The target is JAMM1, a desampylating metalloprotease from Halobacteria: MTRESDTGEHLPADAADSEDQPTLVIPDSICEEICDHARDGAPEEICGILGGSFDANRSRVESSYPTVNVADTPRTRYRIDPEEQLECFERLEAAGEEIVGFYHTHPNGPARPSETDVEAATWPDRSYVIVSLEPFAVGSWRWRSGDAVGGESGGQFERERIIS

The starting design is a 63-residue minibinder: MKRPKTFRFKIADVVEDYLFGGGSKKEGEIVYNYLKEQEKKYPEEKKFVGLAMRAVKRRIERQ

Computed backbone of the complex, before any changes:
């Protein structure tokens, strides 16, 4: 059976939907862990580290590692505790996991990067998962640094699709 | 000697840069020696710096 693609307008179906939008696979159980952490920490922002299989465009989360937020103003900012960060790095190295990304929450803001998040971002191609509580939403972005994107802070966030 | 307020963040950043930057054995040895000097200079941070040194050493040994 030949396809019905030999008309003069066959292009829209097979090439135009080939979108290279990045993706992040987060198992439902890990998403639930992150959301529980977010609810337990409200009204402060919480944060943590995501381990698994890293790829610049298609990552998979296998573990979440909650961390303490040591920011001076934790209701509107996050800063991962450096001791817990290093403990996580040691565990990831021992387990052969890669650092996939990070998560934090906006208890009273949208599930998208703030200006402060843009200014603080430094992890090339890593995922930043953001959970908002009111309203509840989850989003994820890849930090694209360097001259390729030309942002004022040396980069910008590219939205990625979360797959459970 | 009193360590800078940003000491722990700087140590974490050094380890992060190494691990994210490909983490070669030669770079790891340089970072490990830097961390040993920091441990010596700020003995009150021995436990914290030791954690950083173990993370770097694990990467060195995987190569």
């Amino acid at each position: 059976m030949t396809r019905e693609s030999d008309t003069g307008e066959h292009l829209p179906a097979d090439a135009a939907d080939s979108e290279d939008q990045p993706t992040l696979v987060i198992p439902d159980s890990i998403c639930e862990e992150i959301c529980d952490h977010a609810r337990d920490g409200a009204p402060e922002e919480i944060c943590g580290i995501l381990g698994g299989s890293f790829d610049a465009n298609r990552s998979r989360v296998e573990s979440s590692y909650p961390t303490v937020n040591v920011a001076d103003t934790p209701r509107t900012r996050y800063r991962i505790d450096p001791e817990e960060q290093l403990e996580c790095f040691e565990r990831l190295e021992a387990a052969g996991e890669e650092i996939v990304g990070f998560y934090h929450t906006h208890p009273n803001g949208p599930a998208r990067p703030s200006e402060t998040d843009v200014e603080a971002a430094t992890w090339p191609d890593r995922s930043y998962v953001i959970v908002s509580l009111e309203p509840f939403a989850v989003g994820s972005w890849r930090w694209r640094s360097g001259d390729a994107v030309g942002g004022e802070s040396g980069g910008q966030f590219e939205r990625e699709r979360i797959i459970s | 000697m009193k360590r800078p307020k940003t000491f722990r963040f700087k140590i974490a950043d050094v380890v992060e840069d190494y691990l994210f930057g490909g983490g070669s054995k030669k770079e790891g040895e340089i970072v490990y020696n830097y961390l040993k000097e920091q441990e010596k200079k700020y003995p009150e941070e021995k436990k914290f710096v030791g954690l950083a040194m173990r993370a770097v050493k694990r990467r060195i040994e995987r190569q």

The site centres on a target helix, where nonpolar P82, L86 and F89 lie among acidic E83, E87, E90 and E93. Nearby, the target's loops supply R79 and W123, and its strands supply I99 and R126. The binder meets this surface with helices 1 and 3. Every residue numbered 70 or higher belongs to the target.

All structures and binding outcomes here come from prediction, not measurement. Each round makes one or more substitutions in the current lead, the best design so far.

Q: How should the L51D variant rank against the starting design in binding the target?

A: Far below it, by prediction. On binder helix 3, L51 rests against the target's E83, L86 and E87. With aspartate there, the binder cannot be placed reliably. Plausibly, the substitution removes nonpolar cover from L86 while bringing a negative charge near two glutamates.

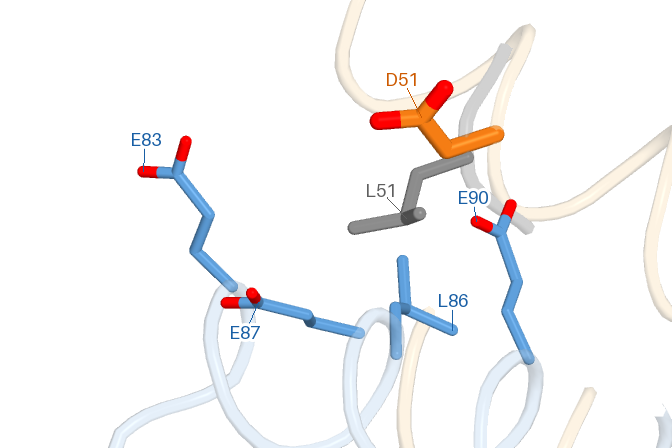
L51D is shown beside target E83, L86, E87 and E90, with the old side chain gray, the new one orange and target residues blue. Dashes in these pictures mark polar contacts in a single prediction; only those that persist from model to model count as bonds in the text.

Q: L51N: keep or toss, binding-wise?

A: Toss; predicted binding is far worse, and no dependable pose emerges. Asparagine is about the size of aspartate but neutral, so charge repulsion cannot be the whole story. Losing leucine's hydrophobic contact with target L86 would account for both rounds.

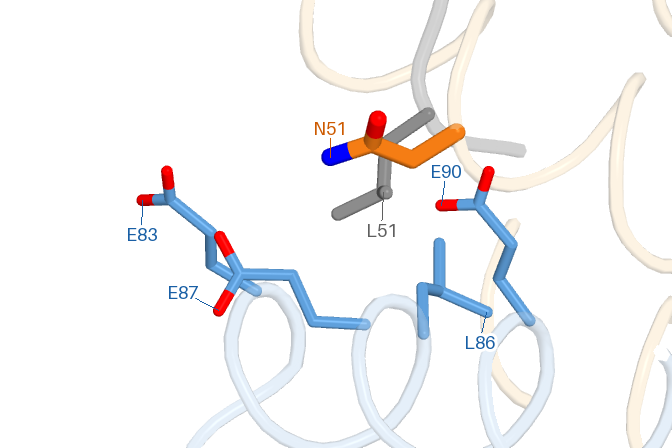
L51N is shown with target E83, L86, E87 and E90.

Q: How does predicted affinity change with R62Y?

A: It falls sharply. R62, near the end of binder helix 3, forms a salt bridge with target E93, whereas tyrosine finds no lasting partner. Binder D13 gains a salt bridge to target R79, but this apparently cannot make up for losing the arginine.

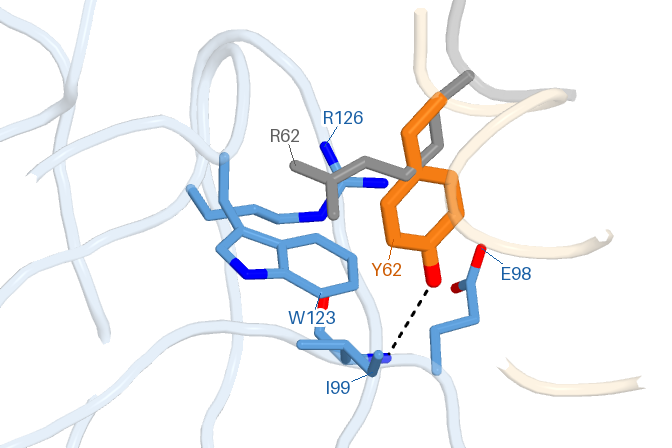
R62Y is shown near target E98, I99, W123 and R126, with the old binder overlaid on the new pose.

Q: What are F9E and F20W together likely to do to binding?

A: Likely little: the prediction is about level, and the current lead stays. On binder helix 1, position 9 trades packing against target V70, R79 and P82 for a salt bridge to R79. Position 20 leaves I99 and W123, keeps R126, and now touches P124 and hydrogen bonds to its backbone. The two exchanges could each be neutral, or they could cancel.

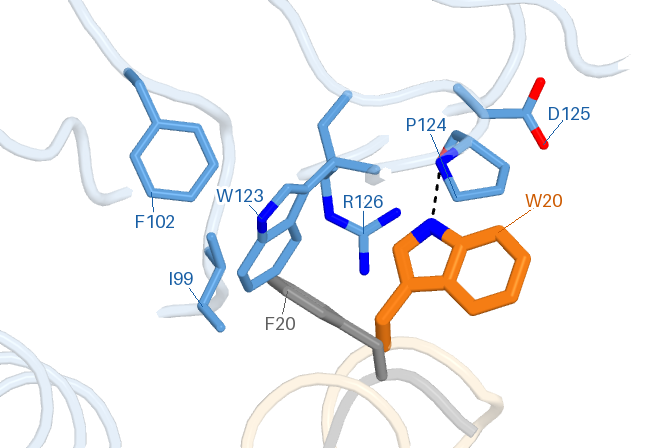
F20W is shown with target I99, F102, W123, P124, D125 and R126.

Q: What's the verdict on F9R with F48W?

A: Neutral. Predicted binding is about the same, so neither is kept. Binder R9 pairs with target D81 in place of phenylalanine's contacts with V70, R79 and P82. On helix 3, W48 still touches E83 and L86 but exchanges P82 for E87. The binder also sits differently, so these contacts may reflect the overall shift as much as the new side chains.

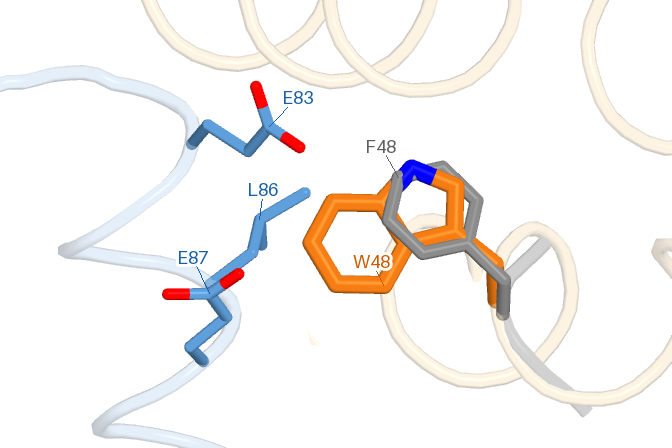
F48W is shown against target E83, L86 and E87, with the old binder overlaid on the new pose.

Q: Could you help me check whether the R62S version is a better binder than the current lead?

A: No, it is predicted to be a much poorer one, with no trustworthy placement on the target. Serine is short and uncharged, so it cannot reproduce arginine's salt bridge to target E93. As with tyrosine, that loss is a likely cause.

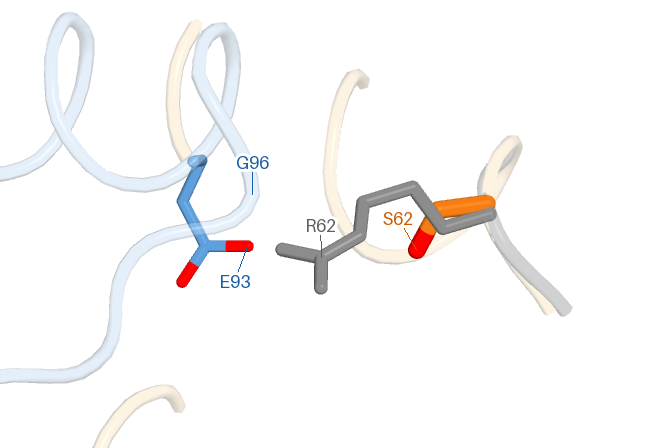
R62S is shown near target E93 and G96, with the variant overlaid on the earlier design's pose.

Q: Where should the E16A variant rank against the current lead?

A: Far above it in predicted binding, and E16A is carried forward. On binder helix 1, E16 hydrogen bonds to target Q85 and lies against F89 and W123. Alanine gives up the hydrogen bond but keeps both aromatic contacts, while binder F20 gains contacts with F89 and F102. A reasonable inference is that shielding a carboxylate from water beside those rings costs more than its hydrogen bond repays.

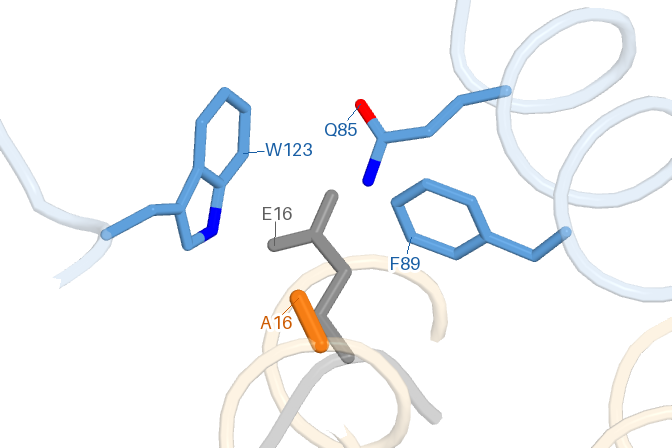
E16A is shown with target Q85, F89 and W123.

Q: Is I11W one to keep or toss?

A: Toss; modelled binding worsens greatly. I11, on binder helix 1, only grazes target L86, and the tryptophan variant has no convincing pose. So light a contact explains little, though the large ring may crowd the interface or disturb the binder's own fold.

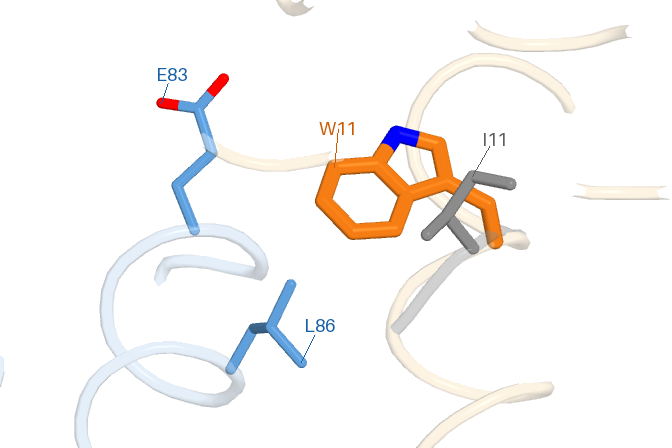
I11W is shown with target E83 and L86.

Q: What change in predicted affinity results from R62L?

A: Predicted affinity falls. The salt bridge from binder R62 to target E93 disappears, and the binder adopts another pose, in which L62 lies against W123, P124 and R126. That new packing seems insufficient. Aromatic, small polar and aliphatic replacements all trail arginine, which suggests that its charge and reach matter.

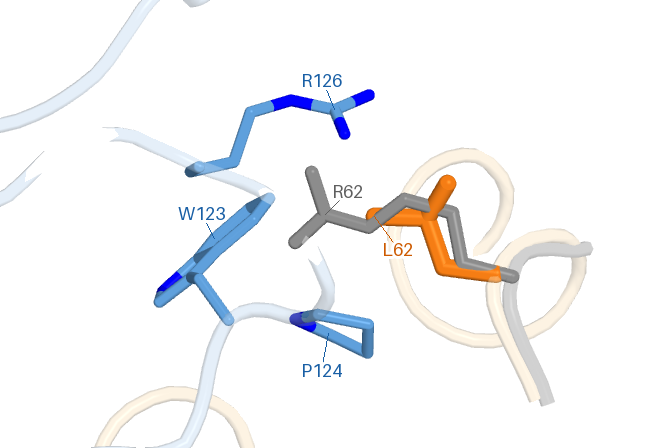
R62L is shown with target W123, P124 and R126, with the old binder overlaid on the new pose.

Q: What's L51Q likely to do to binding?

A: It is expected to diminish it greatly. In the current lead, binder L51 touches target L86 and E87; with glutamine, the binder's position becomes uncertain. Glutamine reaches further than asparagine and still does not stand in for leucine, which points to a need for nonpolar surface here.

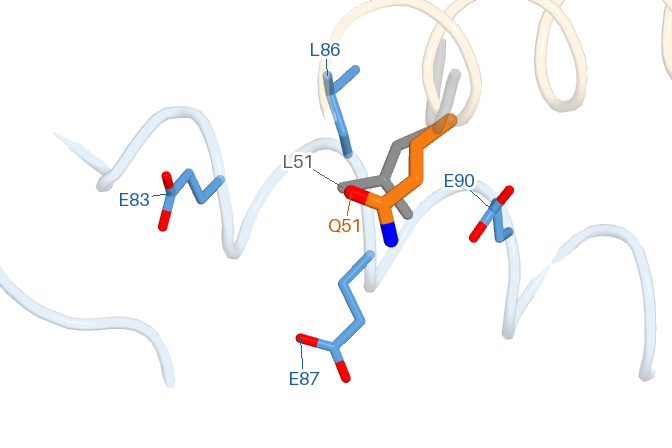
L51Q is shown with target E83, L86, E87 and E90.

Q: What's the verdict on F20K?

A: Favourable: predicted binding improves, and F20K joins E16A in the current lead. Binder F20 lies against target F89, I99, F102, W123 and R126. Lysine keeps W123 and both touches and hydrogen bonds to T122. Elsewhere, binder V15 reaches F89, and R62 meets G96 and hydrogen bonds to its backbone. Lysine may suit this loop because its carbon chain can lie along the tryptophan while its amino group finds a polar partner.

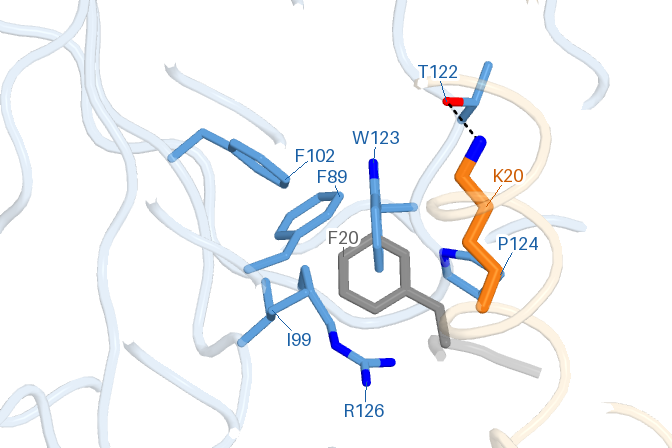
F20K is shown among target F89, I99, F102, T122, W123, P124 and R126.

Q: I would be grateful for a second opinion: does the A55K version bind better than the current lead?

A: No, it is computed to be a poorer binder. A55, on binder helix 3, sits against target F89 and E90. Lysine keeps both and adds a backbone hydrogen bond to E90 and a salt bridge to E93. On helix 1, however, A12 loses L86, and V15 and A16 lose F89. The long side chain may win its local contacts at the expense of the neighbouring helix's fit.

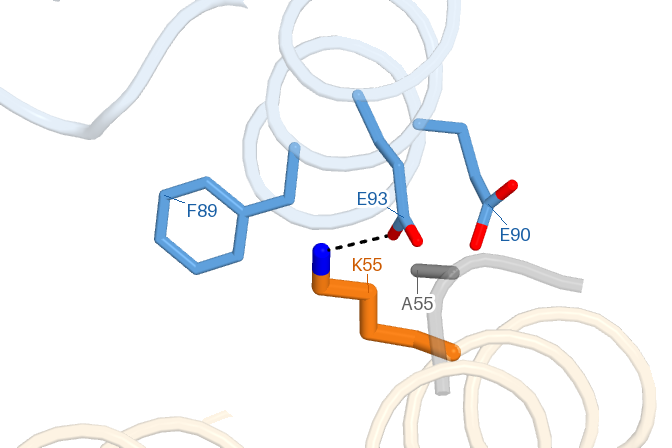
A55K is shown with target F89, E90 and E93.

Q: How should a variant with A16D and L51G rank against the current lead?

A: Far below it in predicted binding. Binder A16 touches target F89 and W123, and L51 touches E83, L86 and E87, but the variant yields no reliable complex. Aspartate returns an acid to the aromatic patch, while glycine removes a side chain and tends to loosen a helix. Either could be responsible.

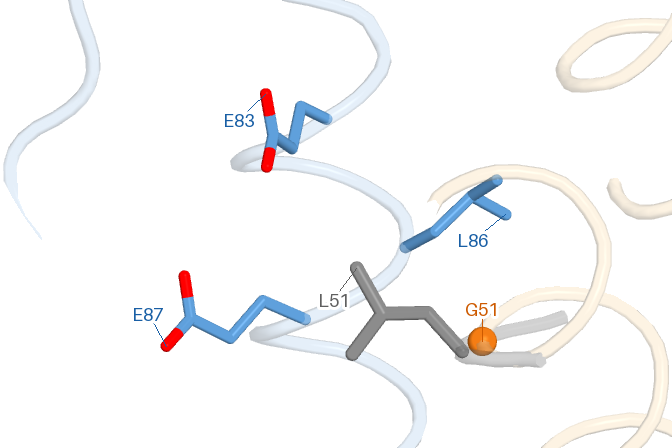
L51G is shown with target E83, L86 and E87.

Q: A55I: keep or toss, as far as binding goes?

A: Either, since predicted binding is about unchanged; the current lead retains alanine. Isoleucine keeps the contact with target E90 and swaps F89 for L86. Meanwhile, binder V15 and A16 lose F89, and A52 loses L86. The extra bulk appears to redistribute the packing without improving it.

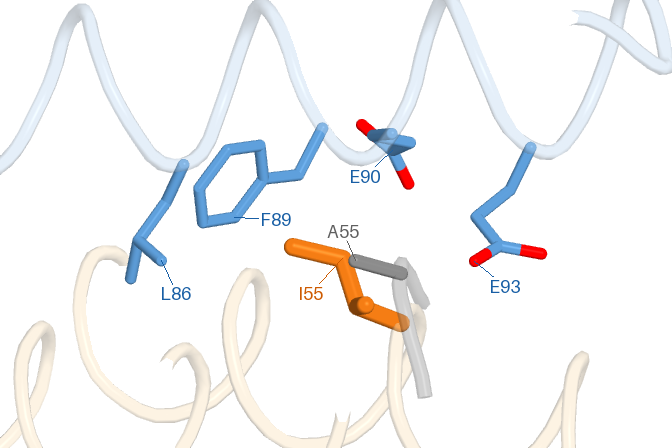
A55I is shown with target L86, F89, E90 and E93.

Q: What happens to predicted affinity with A52Q?

A: It drops steeply. A52, on binder helix 3, sets its methyl group against target L86, and the glutamine variant cannot be positioned with any certainty. There is probably too little room for a longer, polar side chain beside that leucine.

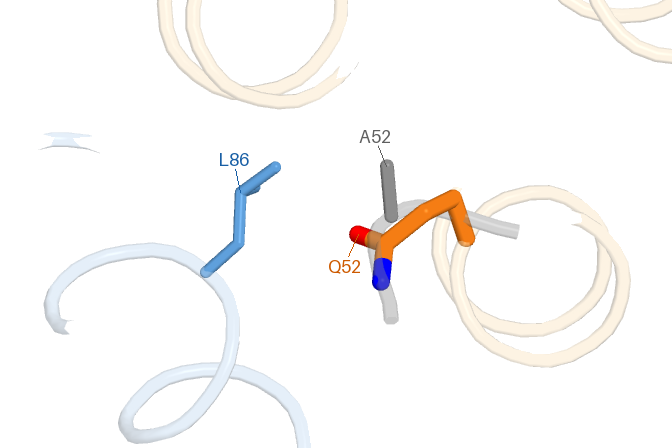
A52Q is shown with target L86.

Q: What are R8V and L51G together likely to do to binding?

A: Likely weaken it greatly, according to the prediction, which offers no settled pose. On binder helix 1, R8 leans on target P82 and forms a salt bridge with E83, which valine cannot make. Glycine has nothing to replace L51's contacts with E83, L86 and E87. Given how sensitive position 51 is alone, this round cannot tell us what R8 is worth.

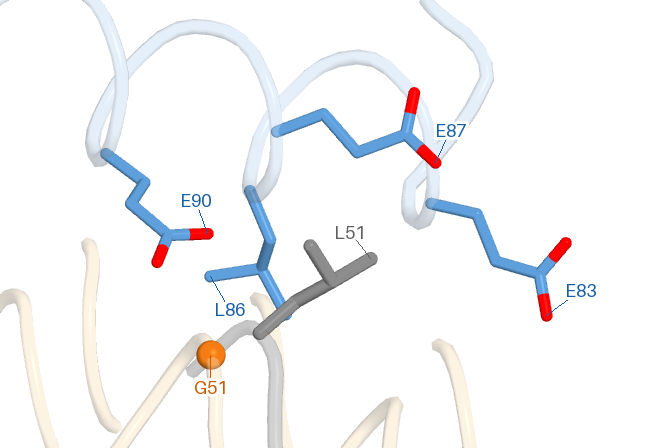
L51G is shown with target E83, L86, E87 and E90.

Q: What's the verdict on F9W with A52F?

A: Unfavourable, with far weaker predicted binding. Binder F9 lies against target V70, R79 and P82, and A52 against L86; enlarging both leaves no credible arrangement to inspect. Crowding at position 52 would agree with the A52Q round, but the tryptophan may contribute too.

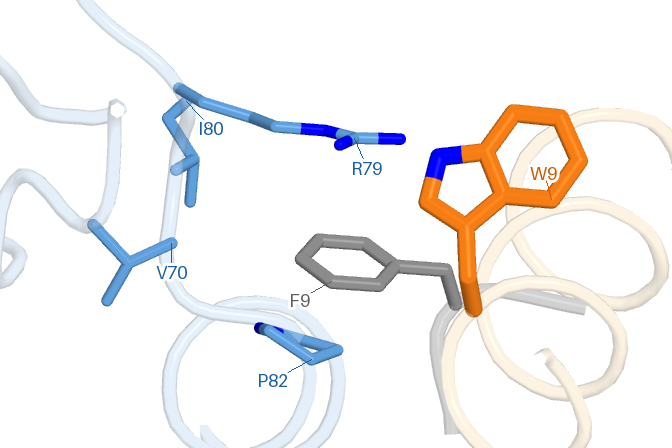
F9W is shown near target V70, R79, I80 and P82, with the variant overlaid on the earlier design's pose.

Q: Could you check whether the version with F9E and A55V is a better binder than the current lead?

A: Yes, it is predicted to be the better binder, and both substitutions are kept. Binder E9 gives up target V70, keeps P82 and turns packing against R79 into a salt bridge. V55 touches F89 and E90, as alanine does, while binder V15 and A16 lose F89 and A52 loses L86. Charge pairing and a modest increase in nonpolar bulk may both help, but neither substitution is tested alone, and F9E comes out level when paired with F20W. The credit belongs to the combination.

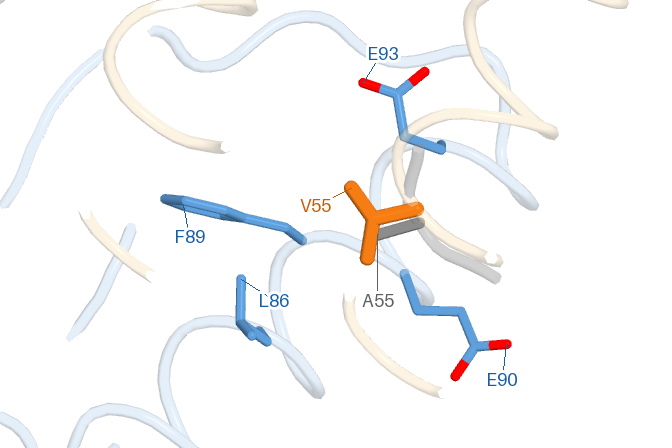
A55V is shown with target L86, F89, E90 and E93.

The best design overall carries F9E, E16A, F20K and A55V, and its predicted binding is far better than that of the start.

Its sequence is: MKRPKTFREKIADVVADYLKGGGSKKEGEIVYNYLKEQEKKYPEEKKFVGLAMRVVKRRIERQ

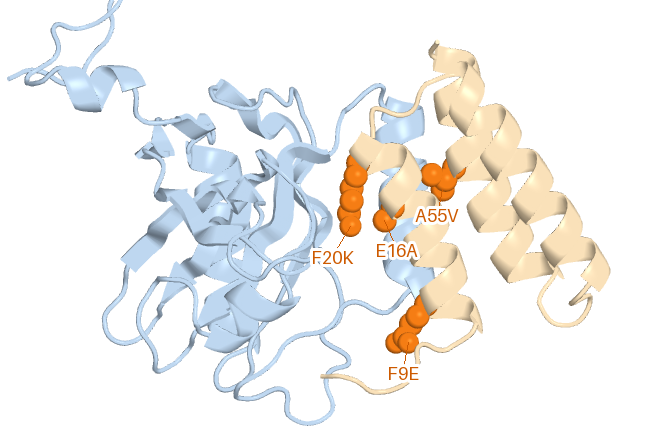
The whole final complex is shown with the target pale blue, the binder pale orange and the side chains that differ from the start as orange spheres.

Against this target, the predictions favour a closely fitted nonpolar centre with charged partners around it. In the confidently modelled final interface, binder A12, V15, F48 and L51 surround target L86, while L19 and V55 cover F89. Leucine is strongly preferred at position 51 over the polar replacements tried. Position 16, beside target W123, does far better with alanine than glutamate, and position 52 is best left as alanine. Position 55 accepts alanine, isoleucine or, alongside F9E, valine.

Around that centre, binder arginines meet the target's acids: R8 with E83, R54 and R58 with E90, and R59 and R62 with E93. Only R62 among them is tested alone, and every replacement lowers predicted binding. At the target's loops, the predictions favour lysine at position 20, facing T122 and W123, and, in combination with V55, glutamate at position 9, facing R79.

The changes to avoid, on these predictions, are polar side chains at binder position 51, an acid at 16, added bulk at 52, tryptophan at 11, lysine at 55 and loss of the arginine at 62.